# Side-chain swaps in a nanobody against cytochrome-b5 reductase

The target is cytochrome-b5 reductase from Thripinae.

Target sequence: MYRPNAEAGFPDGGKMSKVLDALKPGDKIDARGPTGRFFYRGNGKLAFKKDKKDPEPTVFHDVKKVIMLAGGSGITPMLQLIKHVVGDPTDDTKLELLFANKSEEDIMLRDQLEALAAKHPDQLKIWYTVDKAPAGWAYSQGFISADMIKQHLSPAAADTFVFLCGPKPMIQHACAPALKALGFPEDRIHKF

Starting nanobody, numbered sequentially like the target: EVQLVESGGGLVQAGGSLRLSCAASGFTIINAHAYWYRQAPGKEREWVAAIFFSGYTVYADSVKGRFTISRDNSKNTVYLQMNSLKPEDTAVYYCNVRRYLGRFRYDNYWGQGTQVTVSS

The two are predicted to dock like this:
């Protein structure tokens, strides 16, 4: 049985950006989170282990859309996943990002994100929310909520996977309850 | 009916400037992203610049520092200011406007293009 990314040792938790930075086109992405490890293998193929000692990860091979809910520095592994997907012309997986920050000035990596979305407008779509919006702010304001997700992201579907990465309060108190209220299946939601 | 009409193309010497316009009718561009693409003979259409409905602008590396995308909502028009033109910029330039409908759905409109020819 193939083990996902079974090279000498996976990086420990909190090292997500290092793992993603080491990947090249065609490589698997190995992302560790508190609920398990998940790996992106390209072309909508995902795998995850519920337990780090599980030798047989669950495989999802028909993912058409990935929704990413990111906060603050949690954008770093999302950007690496985005680059991997859009950088492979054979990968038609659709990507939706909702990126939460305290203010417009705090939006990390915005130039790269916006350039990727402009270059791949049919594949990558980005929405923002900030706690303190400037005048004329065109996106959302406030914490991620079920209404915000419903208004701006695709609905739950069997071919849709959700990744979460950001501060624990955002994930536990904003993202998880909102996704549950909207009917996103728990087995298709993964925290980095 | 939605219509996008590009204008402002023509023949210009290398080092010169042109300003392209893309006038929209049938909808407002306020809630839309706008893009310029170009296509040289025998090549695939390539993205050049974008202005998002937030006002944020991004450029392809080949034109960064020379081209400026802008919009005038009162005239419902998108512009591409092209400075320091090179023969490699010779192409048909297309305006593309994507009107946001929610849930990352967009109505996607294309103009018919305007020819830019840069002589050496």
């Amino acid at each position: 049985m193939y083990r996902p990314n079974a090279e000498a040792g996976f990086p420990d938790g909190g090292k997500m950006s290092k793992v993603l930075d080491a990947l090249k086109p065609g490589d698997k992405i190995d992302a560790r989170g508190p609920t398990g490890r998940f790996f992106y293998r390209g072309n909508g193929k995902l795998a995850f282990k519920k337990d780090k000692k599980d030798p047989e990860p669950t495989v999802f091979h028909d993912v058409k859309k990935v929704i990413m809910l990111a906060g603050g520095s949690g954008i770093t592994p999302m950007l690496q996943l985005i680059k991997h997907v859009v950088g492979d012309p054979t990968d038609d997986t659709k990507l939706e990002l909702l990126f939460a920050n305290k203010s417009e000035e705090d939006i990390m990596l915005r130039d790269q994100l916006e350039a990727l979305a402009a270059k791949h407008p049919d594949q990558l779509k980005i929405w923002y929310t900030v706690d303190k919006a400037p005048a004329g702010w065109a996106y959302s304001q406030g914490f991620i909520s079920a209404d915000m997700i419903k208004q701006h992201l695709s609905p739950a579907a069997a071919d849709t996977f959700v990744f979460l990465c950001g501060p624990k309060p955002m994930i536990q108190h904003a993202c998880a309850p909102a996704l549950k209220a909207l009917g996103f299946p728990e087995d298709r939601i993964h925290k980095f | 009916e939605v219509q996008l009409v590009e204008s402002g193309g023509g023949l210009v010497q290398a080092g010169g400037s042109l300003r392209l316009s893309c006038a929209a009718s049938g909808f407002t561009i306020i809630n839309a992203h706008a893009y310029w693409y170009r296509q040289a003979p025998g090549k695939e259409r390539e993205w050049v610049a974008a202005i998002f409905f937030s006002g944020y602008t991004v450029y392809a590396d080949s034109v960064k520092g020379r081209f400026t995308i802008s919009r005038d909502n009162s005239k419902n028009t998108v512009y591409l200011q092209m400075n320091s033109l090179k023969p490699e910029d010779t192409a048909v330039y297309y305006c593309n406007v994507r009107r946001y409908l929610g849930r990352f759905r967009y109505d996607n409109y294309w103009g018919q293009g305007t020819q830019v020819t840069v002589s050496s």

All structures and changes in binding described here are computed, not measured.

## Design 1: F53I

The binder's F53, in CDR2, rests against the target's W127, A138 and Y139. Is F53I a predicted upgrade over the starting design?

Prediction: Yes, it is an upgrade, and it carries forward. I53 keeps only the contact with A138. The smaller side chain may fit more easily, but the contacts alone do not explain the gain.

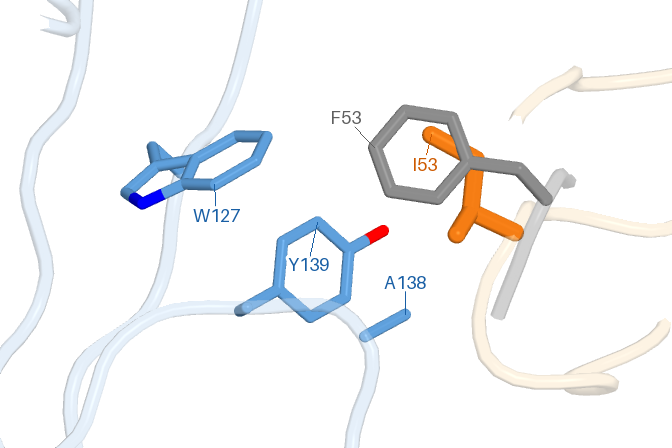
F53I beside target W127, A138 and Y139, with the old side chain gray, the new one orange and target residues blue. The close-ups each come from a single predicted structure, whose polar contacts are dashed; the discussion ignores those that don't recur across predictions.

## Design 2: F52I and F104M

The binder's F52 touches target E114 and A118. Its F104, in CDR3, lies against target E96, K125, I126, W127, H152 and L153. Would you keep this pair of swaps or drop it?

Prediction: Keep it; modelled binding improves, making this the best design so far. I52 trades A118 for Y139. M104 loses the packing against H152 but retains its backbone hydrogen bonds to K125 and H152. Binder Y37 gains a hydrogen bond to the target's A118 backbone. Either swap could be responsible.

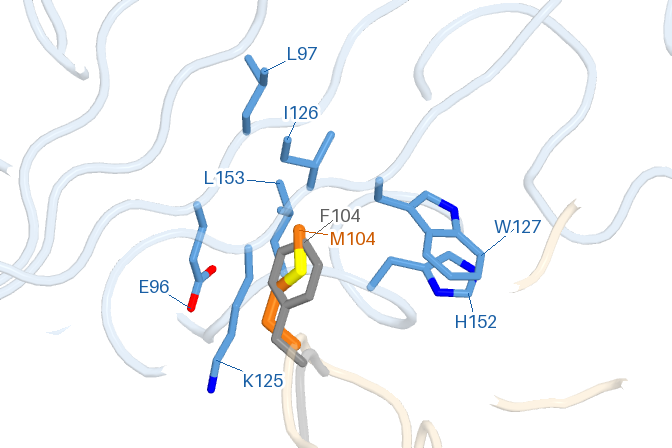
F104M among target E96, K125, I126, W127, H152 and L153.

## Design 3: Y56A

The binder's Y56, in CDR2, lies against target R110 and D111 and hydrogen-bonds to D111. Would skipping Y56A mean missing a better predicted binder?

Prediction: No, modelled binding declines, so Y56 stays. A56 only grazes target E114, and the binder's Y37 and W47 lose contacts too. A methyl group probably cannot replace the ring's surface or its hydroxyl.

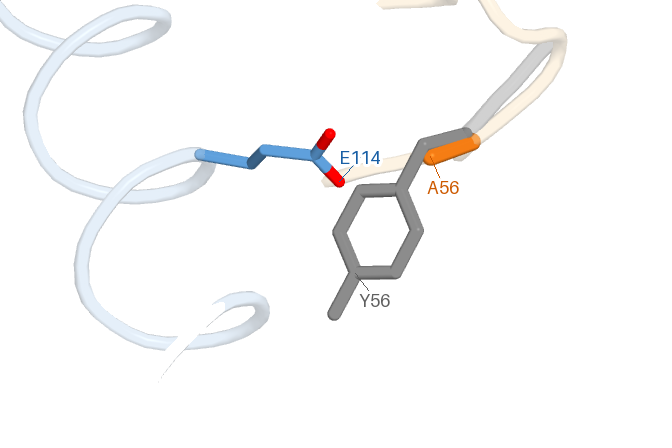
Y56A near target E114, with the old binder laid onto the new pose.

## Design 4: S54A

The binder's S54, in CDR2, hydrogen-bonds to target R110 and touches W137 and Y139. What happens to predicted affinity with S54A?

Prediction: It holds steady, and S54 stays. Alanine loses the hydrogen bond but keeps both aromatic neighbors, while binder I53 gains contact with Y139. The serine's bond may be worth little, or the added packing may offset its loss.

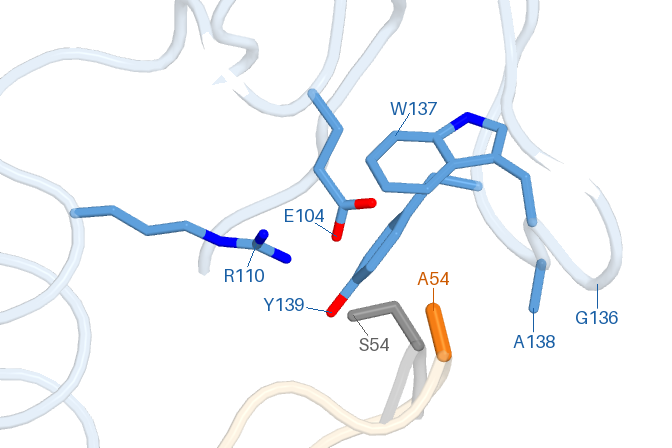
S54A near target R110, W137 and Y139.

## Design 5: I52T and Y106P

The binder's I52 touches target E114 and Y139, and its Y106, in CDR3, leans on target K125. In short, what is the expected effect of I52T with Y106P?

Prediction: Binding is expected to diminish greatly, and neither swap is kept. T52 scarcely reaches E114, and binder S54 loses contact with W137 and Y139. P106 still touches K125. Threonine may offer too little nonpolar surface, or proline may distort CDR3.

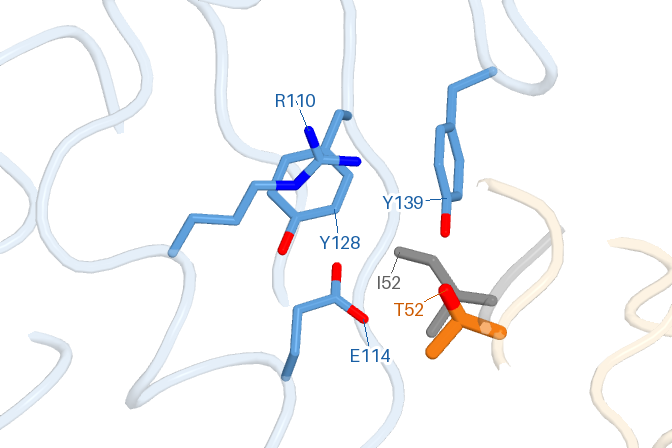
I52T near target R110, E114 and Y139.

## Design 6: Y56E

The binder's Y56 covers target R110 and hydrogen-bonds to D111. Is Y56E a predicted upgrade over the best design so far?

Prediction: No, it is a downgrade and is discarded. E56 still touches R110, but it loses the hydrogen bond and brings negative charge close to the target's E104 and D111. Repulsion probably adds to the cost of losing the ring.

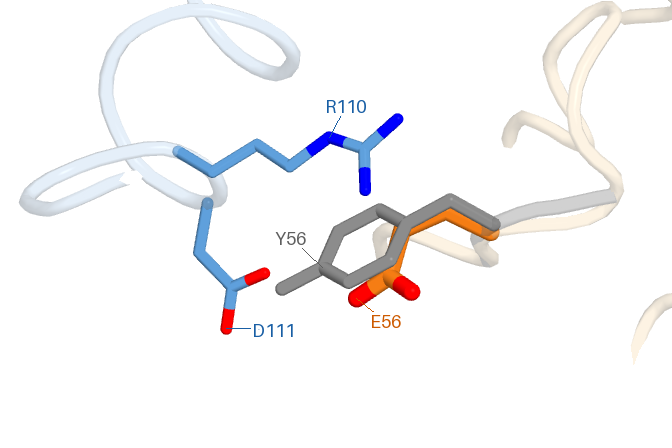
Y56E beside target R110 and D111.

## Design 7: I52L and Y106N

The binder's I52 sits against target E114 and Y139, and its Y106 against K125. Would you keep or drop I52L with Y106N?

Prediction: Drop it; modelled binding suffers badly. L52 touches A118 instead of Y139, and N106 has no lasting contact with the target. The whole binder shifts, losing the hydrogen bonds from its Y37 to A118 and its S54 to R110. Leucine's different branching or the lost tyrosine could each unsettle the fit.

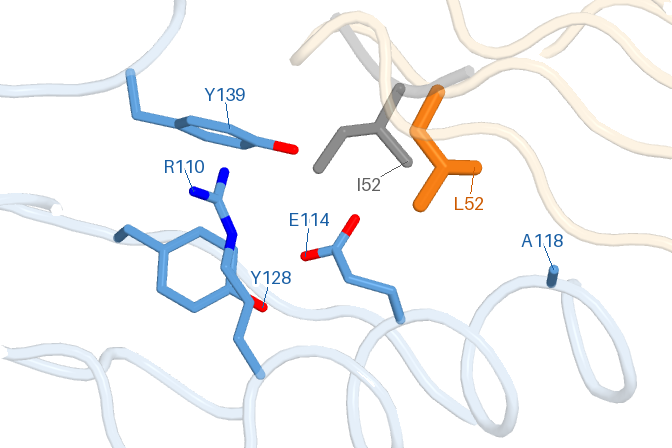
I52L near target E114, A118 and Y139.

## Design 8: Y56H and R103W

The binder's Y56 contacts target R110 and D111. Its R103, in CDR3, hydrogen-bonds to the backbones of target K150 and Q151. Would passing over Y56H with R103W mean missing a better predicted binder?

Prediction: No, modelled binding declines, and both swaps are dropped. W103 preserves both bonds. H56 still touches R110 and bonds to D111, but no longer packs against D111. The smaller ring may cover the site less well, though the bulky tryptophan could also be the cause.

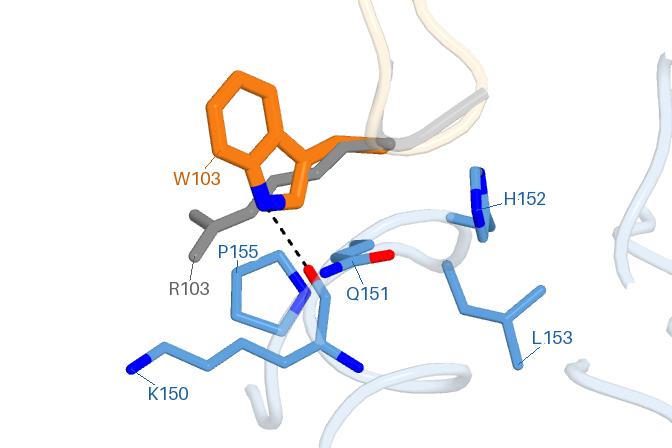
R103W near target K150, Q151, H152 and L153.

## Design 9: M104F

The binder's M104 nestles among target E96, K125, I126, W127 and L153. What happens to predicted affinity when M104F restores the starting residue?

Prediction: It falls, so M104 stays. Phenylalanine touches the same residues and makes the same backbone bonds, so the contacts do not explain the loss. Flexible methionine may fit more closely than a rigid ring. This single swap suggests that F104M contributed to the gain in design 2.

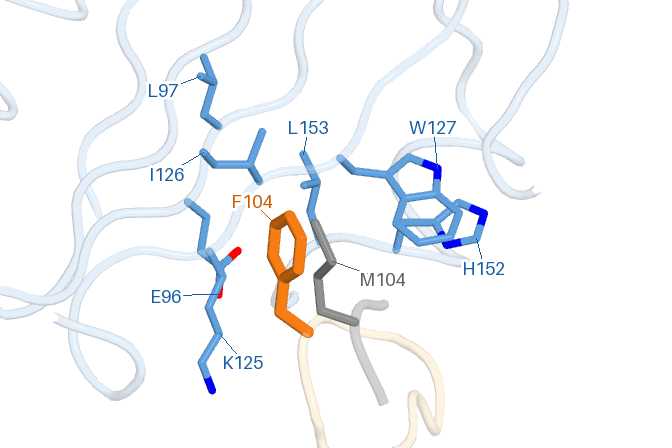
M104F among target E96, K125, I126, W127 and L153.

## Design 10: I52M and S54D

The binder's I52 touches target E114 and Y139. Its S54 hydrogen-bonds to target R110 beside W137 and Y139. Briefly, what effect is expected from I52M with S54D?

Prediction: Binding is expected to strengthen, and this becomes the best design so far. D54 forms a salt bridge with R110 and keeps both aromatic contacts. M52 touches only E114, while binder I53 regains W127 and Y139. The salt bridge plausibly outweighs repulsion from the target's nearby E104, but methionine may share the credit.

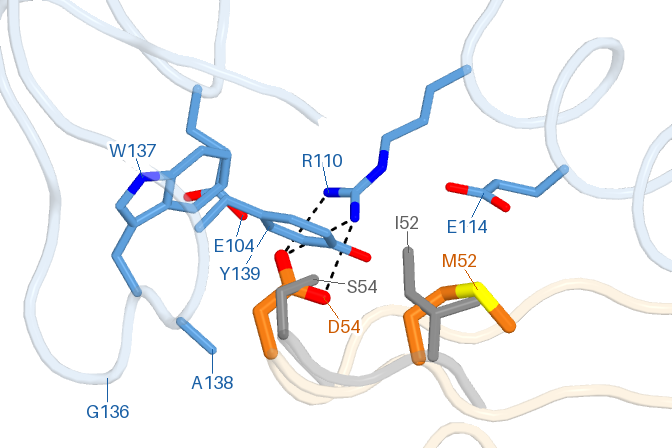
S54D and I52M near target E104, R110, E114, W137 and Y139.

## Design 11: Y35N and D54P

The binder's Y35, in CDR1, rests on target A118. Its D54 pairs with target R110 and touches W137 and Y139. Is Y35N with D54P a predicted upgrade?

Prediction: No, it is a downgrade, and neither swap is kept. N35 only brushes A118. P54 touches G136 and W137 but has no salt bridge, and binder I53 loses W127 and Y139. Losing the charge pair or the packing at either site could explain the decline.

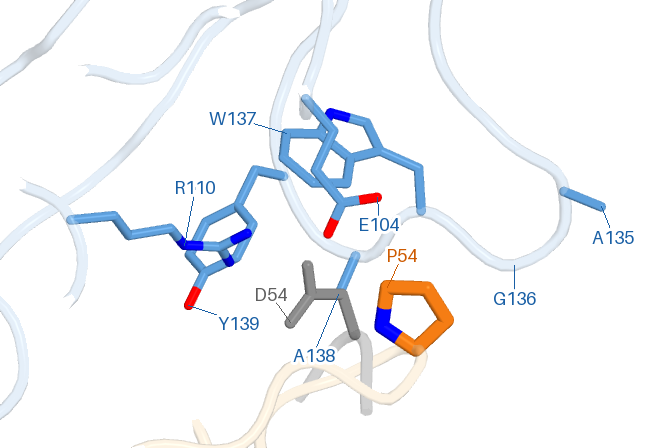
D54P near target R110, G136, W137 and Y139.

## Design 12: Y35L

The binder's Y35 meets the target at A118, on a helix. Would you keep or drop Y35L alone?

Prediction: Either way; modelled binding is about the same, and Y35 remains. Leucine also packs against A118, suggesting that this spot needs only nonpolar surface, with or without a ring.

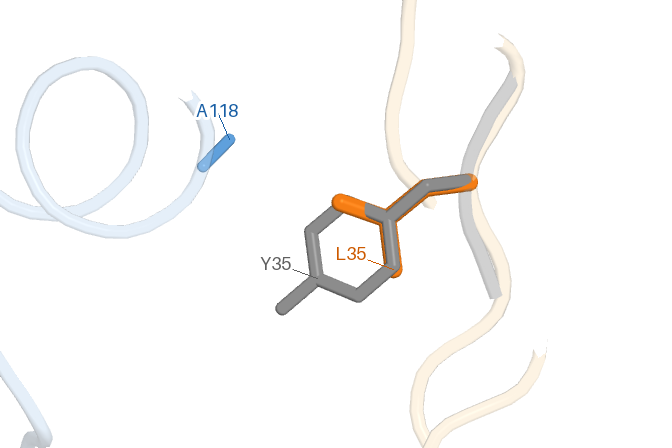
Y35L beside target A118.

## Design 13: H33R and M52T

The binder's H33, in CDR1, touches target Y139, and its M52 touches E114. Would leaving out H33R with M52T mean missing a better predicted binder?

Prediction: No, modelled binding declines, so both are left out. R33 gains a salt bridge to E114 and a hydrogen bond to Y139, and T52 still touches E114. However, binder I53 loses W127 and Y139, and D54 loses W137. As in design 5, threonine at 52 accompanies looser CDR2 packing, though it is never tested alone.

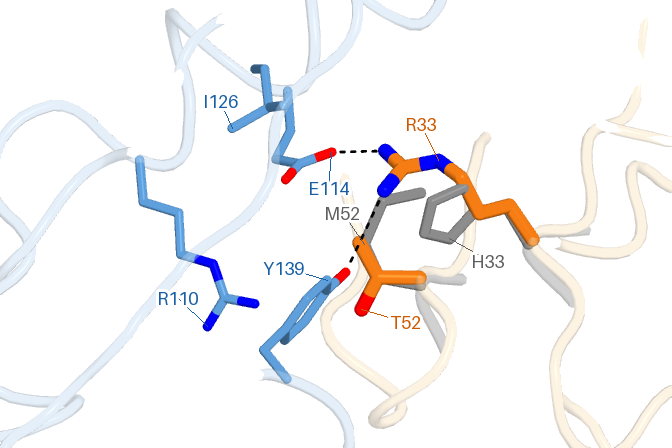
M52T and H33R near target R110, E114 and Y139.

## Design 14: Y106F

The binder's Y106 lies along target K125. What happens to predicted affinity with Y106F?

Prediction: It holds steady, and Y106 is retained. Phenylalanine makes the same contact, so the hydroxyl appears to contribute little.

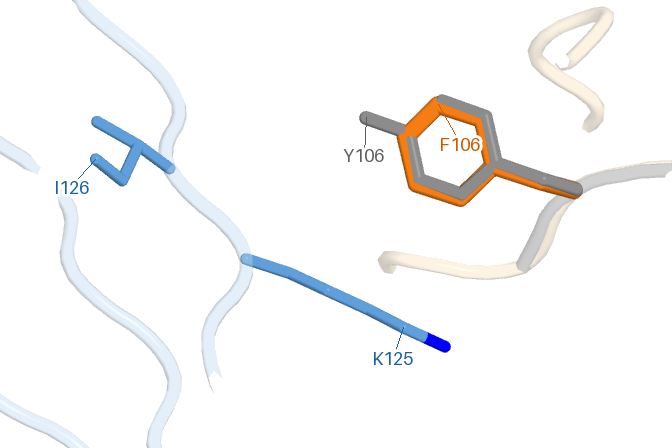
Y106F beside target K125 and I126.

## Design 15: R103G

The binder's R103 hydrogen-bonds to the target's K150 backbone, and its own backbone bonds to that of Q151. What effect is expected from R103G?

Prediction: Essentially none, and R103 stays. Glycine loses the K150 bond but preserves the one to Q151, which needs no side chain. Arginine's side chain therefore seems dispensable.

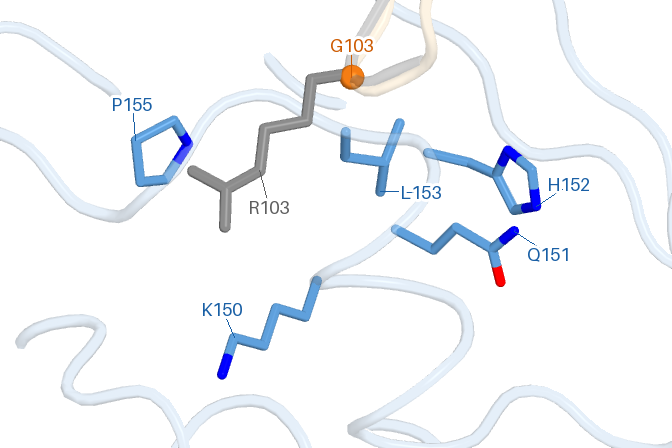
R103G near target K150, Q151 and H152.

## Design 16: R99K and Y106F

The binder's R99, in CDR3, has no consistent contact with the target, while its Y106 touches K125. Is R99K with Y106F a predicted upgrade?

Prediction: No, it is a sideways move and is not adopted. K99 also stays clear of the target, and F106 keeps the K125 contact. Both conservative swaps seem to leave the interface intact.

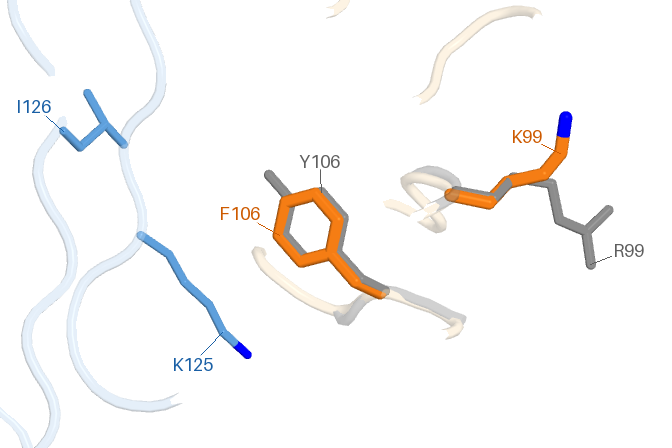
Y106F and R99K, with target K125 and I126.

## Design 17: R103Q and Y106D

The binder's R103 bonds to the backbones of target K150 and Q151, and its Y106 rests on K125. Would you keep or drop R103Q with Y106D?

Prediction: Either way; modelled binding hardly shifts, and the best design so far stands. Q103 keeps both bonds and adds contact with L153. D106 forms a salt bridge with K125, but binder R98 now sits near that same positive charge. Repulsion and lost ring packing may cancel the gains.

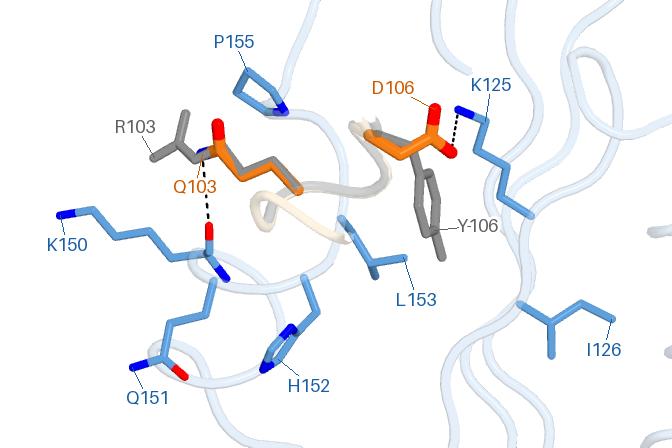
R103Q and Y106D near target K125, K150, Q151 and L153.

## The best design overall

Design 10 carries F52M, F53I, S54D and F104M relative to the start. It is predicted to bind far better than the starting nanobody, and its modelled interface is confident.

Final sequence: EVQLVESGGGLVQAGGSLRLSCAASGFTIINAHAYWYRQAPGKEREWVAAIMIDGYTVYADSVKGRFTISRDNSKNTVYLQMNSLKPEDTAVYYCNVRRYLGRMRYDNYWGQGTQVTVSS

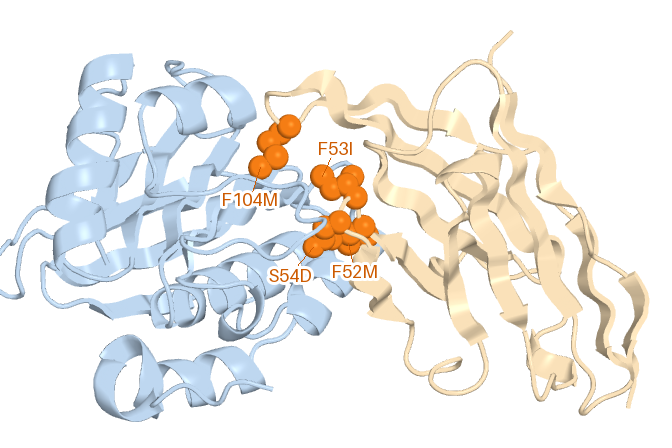
The whole final complex, with the target pale blue, the binder pale orange and side chains that differ from the start as orange spheres.

## What this target wants from a binder

The predictions favor an interface carried by CDR2 and CDR3. In the binder's CDR2, they prefer isoleucine to phenylalanine at 53, beside target W127, A138 and Y139. They favor methionine at 52, against E114, together with aspartate at 54, paired with R110. Position 56 does best with tyrosine, which covers R110 and hydrogen-bonds to D111.

In CDR3, they favor methionine over phenylalanine at 104, amid target E96, K125, I126, W127 and L153, with backbone bonds to K125 and H152. Binder Y100, Y37 and W47 also contact the target but are never varied.

Other binder positions look more forgiving. Position 35 accepts tyrosine or leucine against target A118, 103 tolerates even glycine, and 106 takes either aromatic tested, or aspartate alongside Q103.

The predictions argue against alanine or glutamate at 56. Threonine or leucine at 52, proline at 54 or 106, and asparagine at 35 or 106 also warrant caution, although each is tested only in a pair. A new salt bridge alone does not ensure better predicted binding, especially when nearby packing is lost.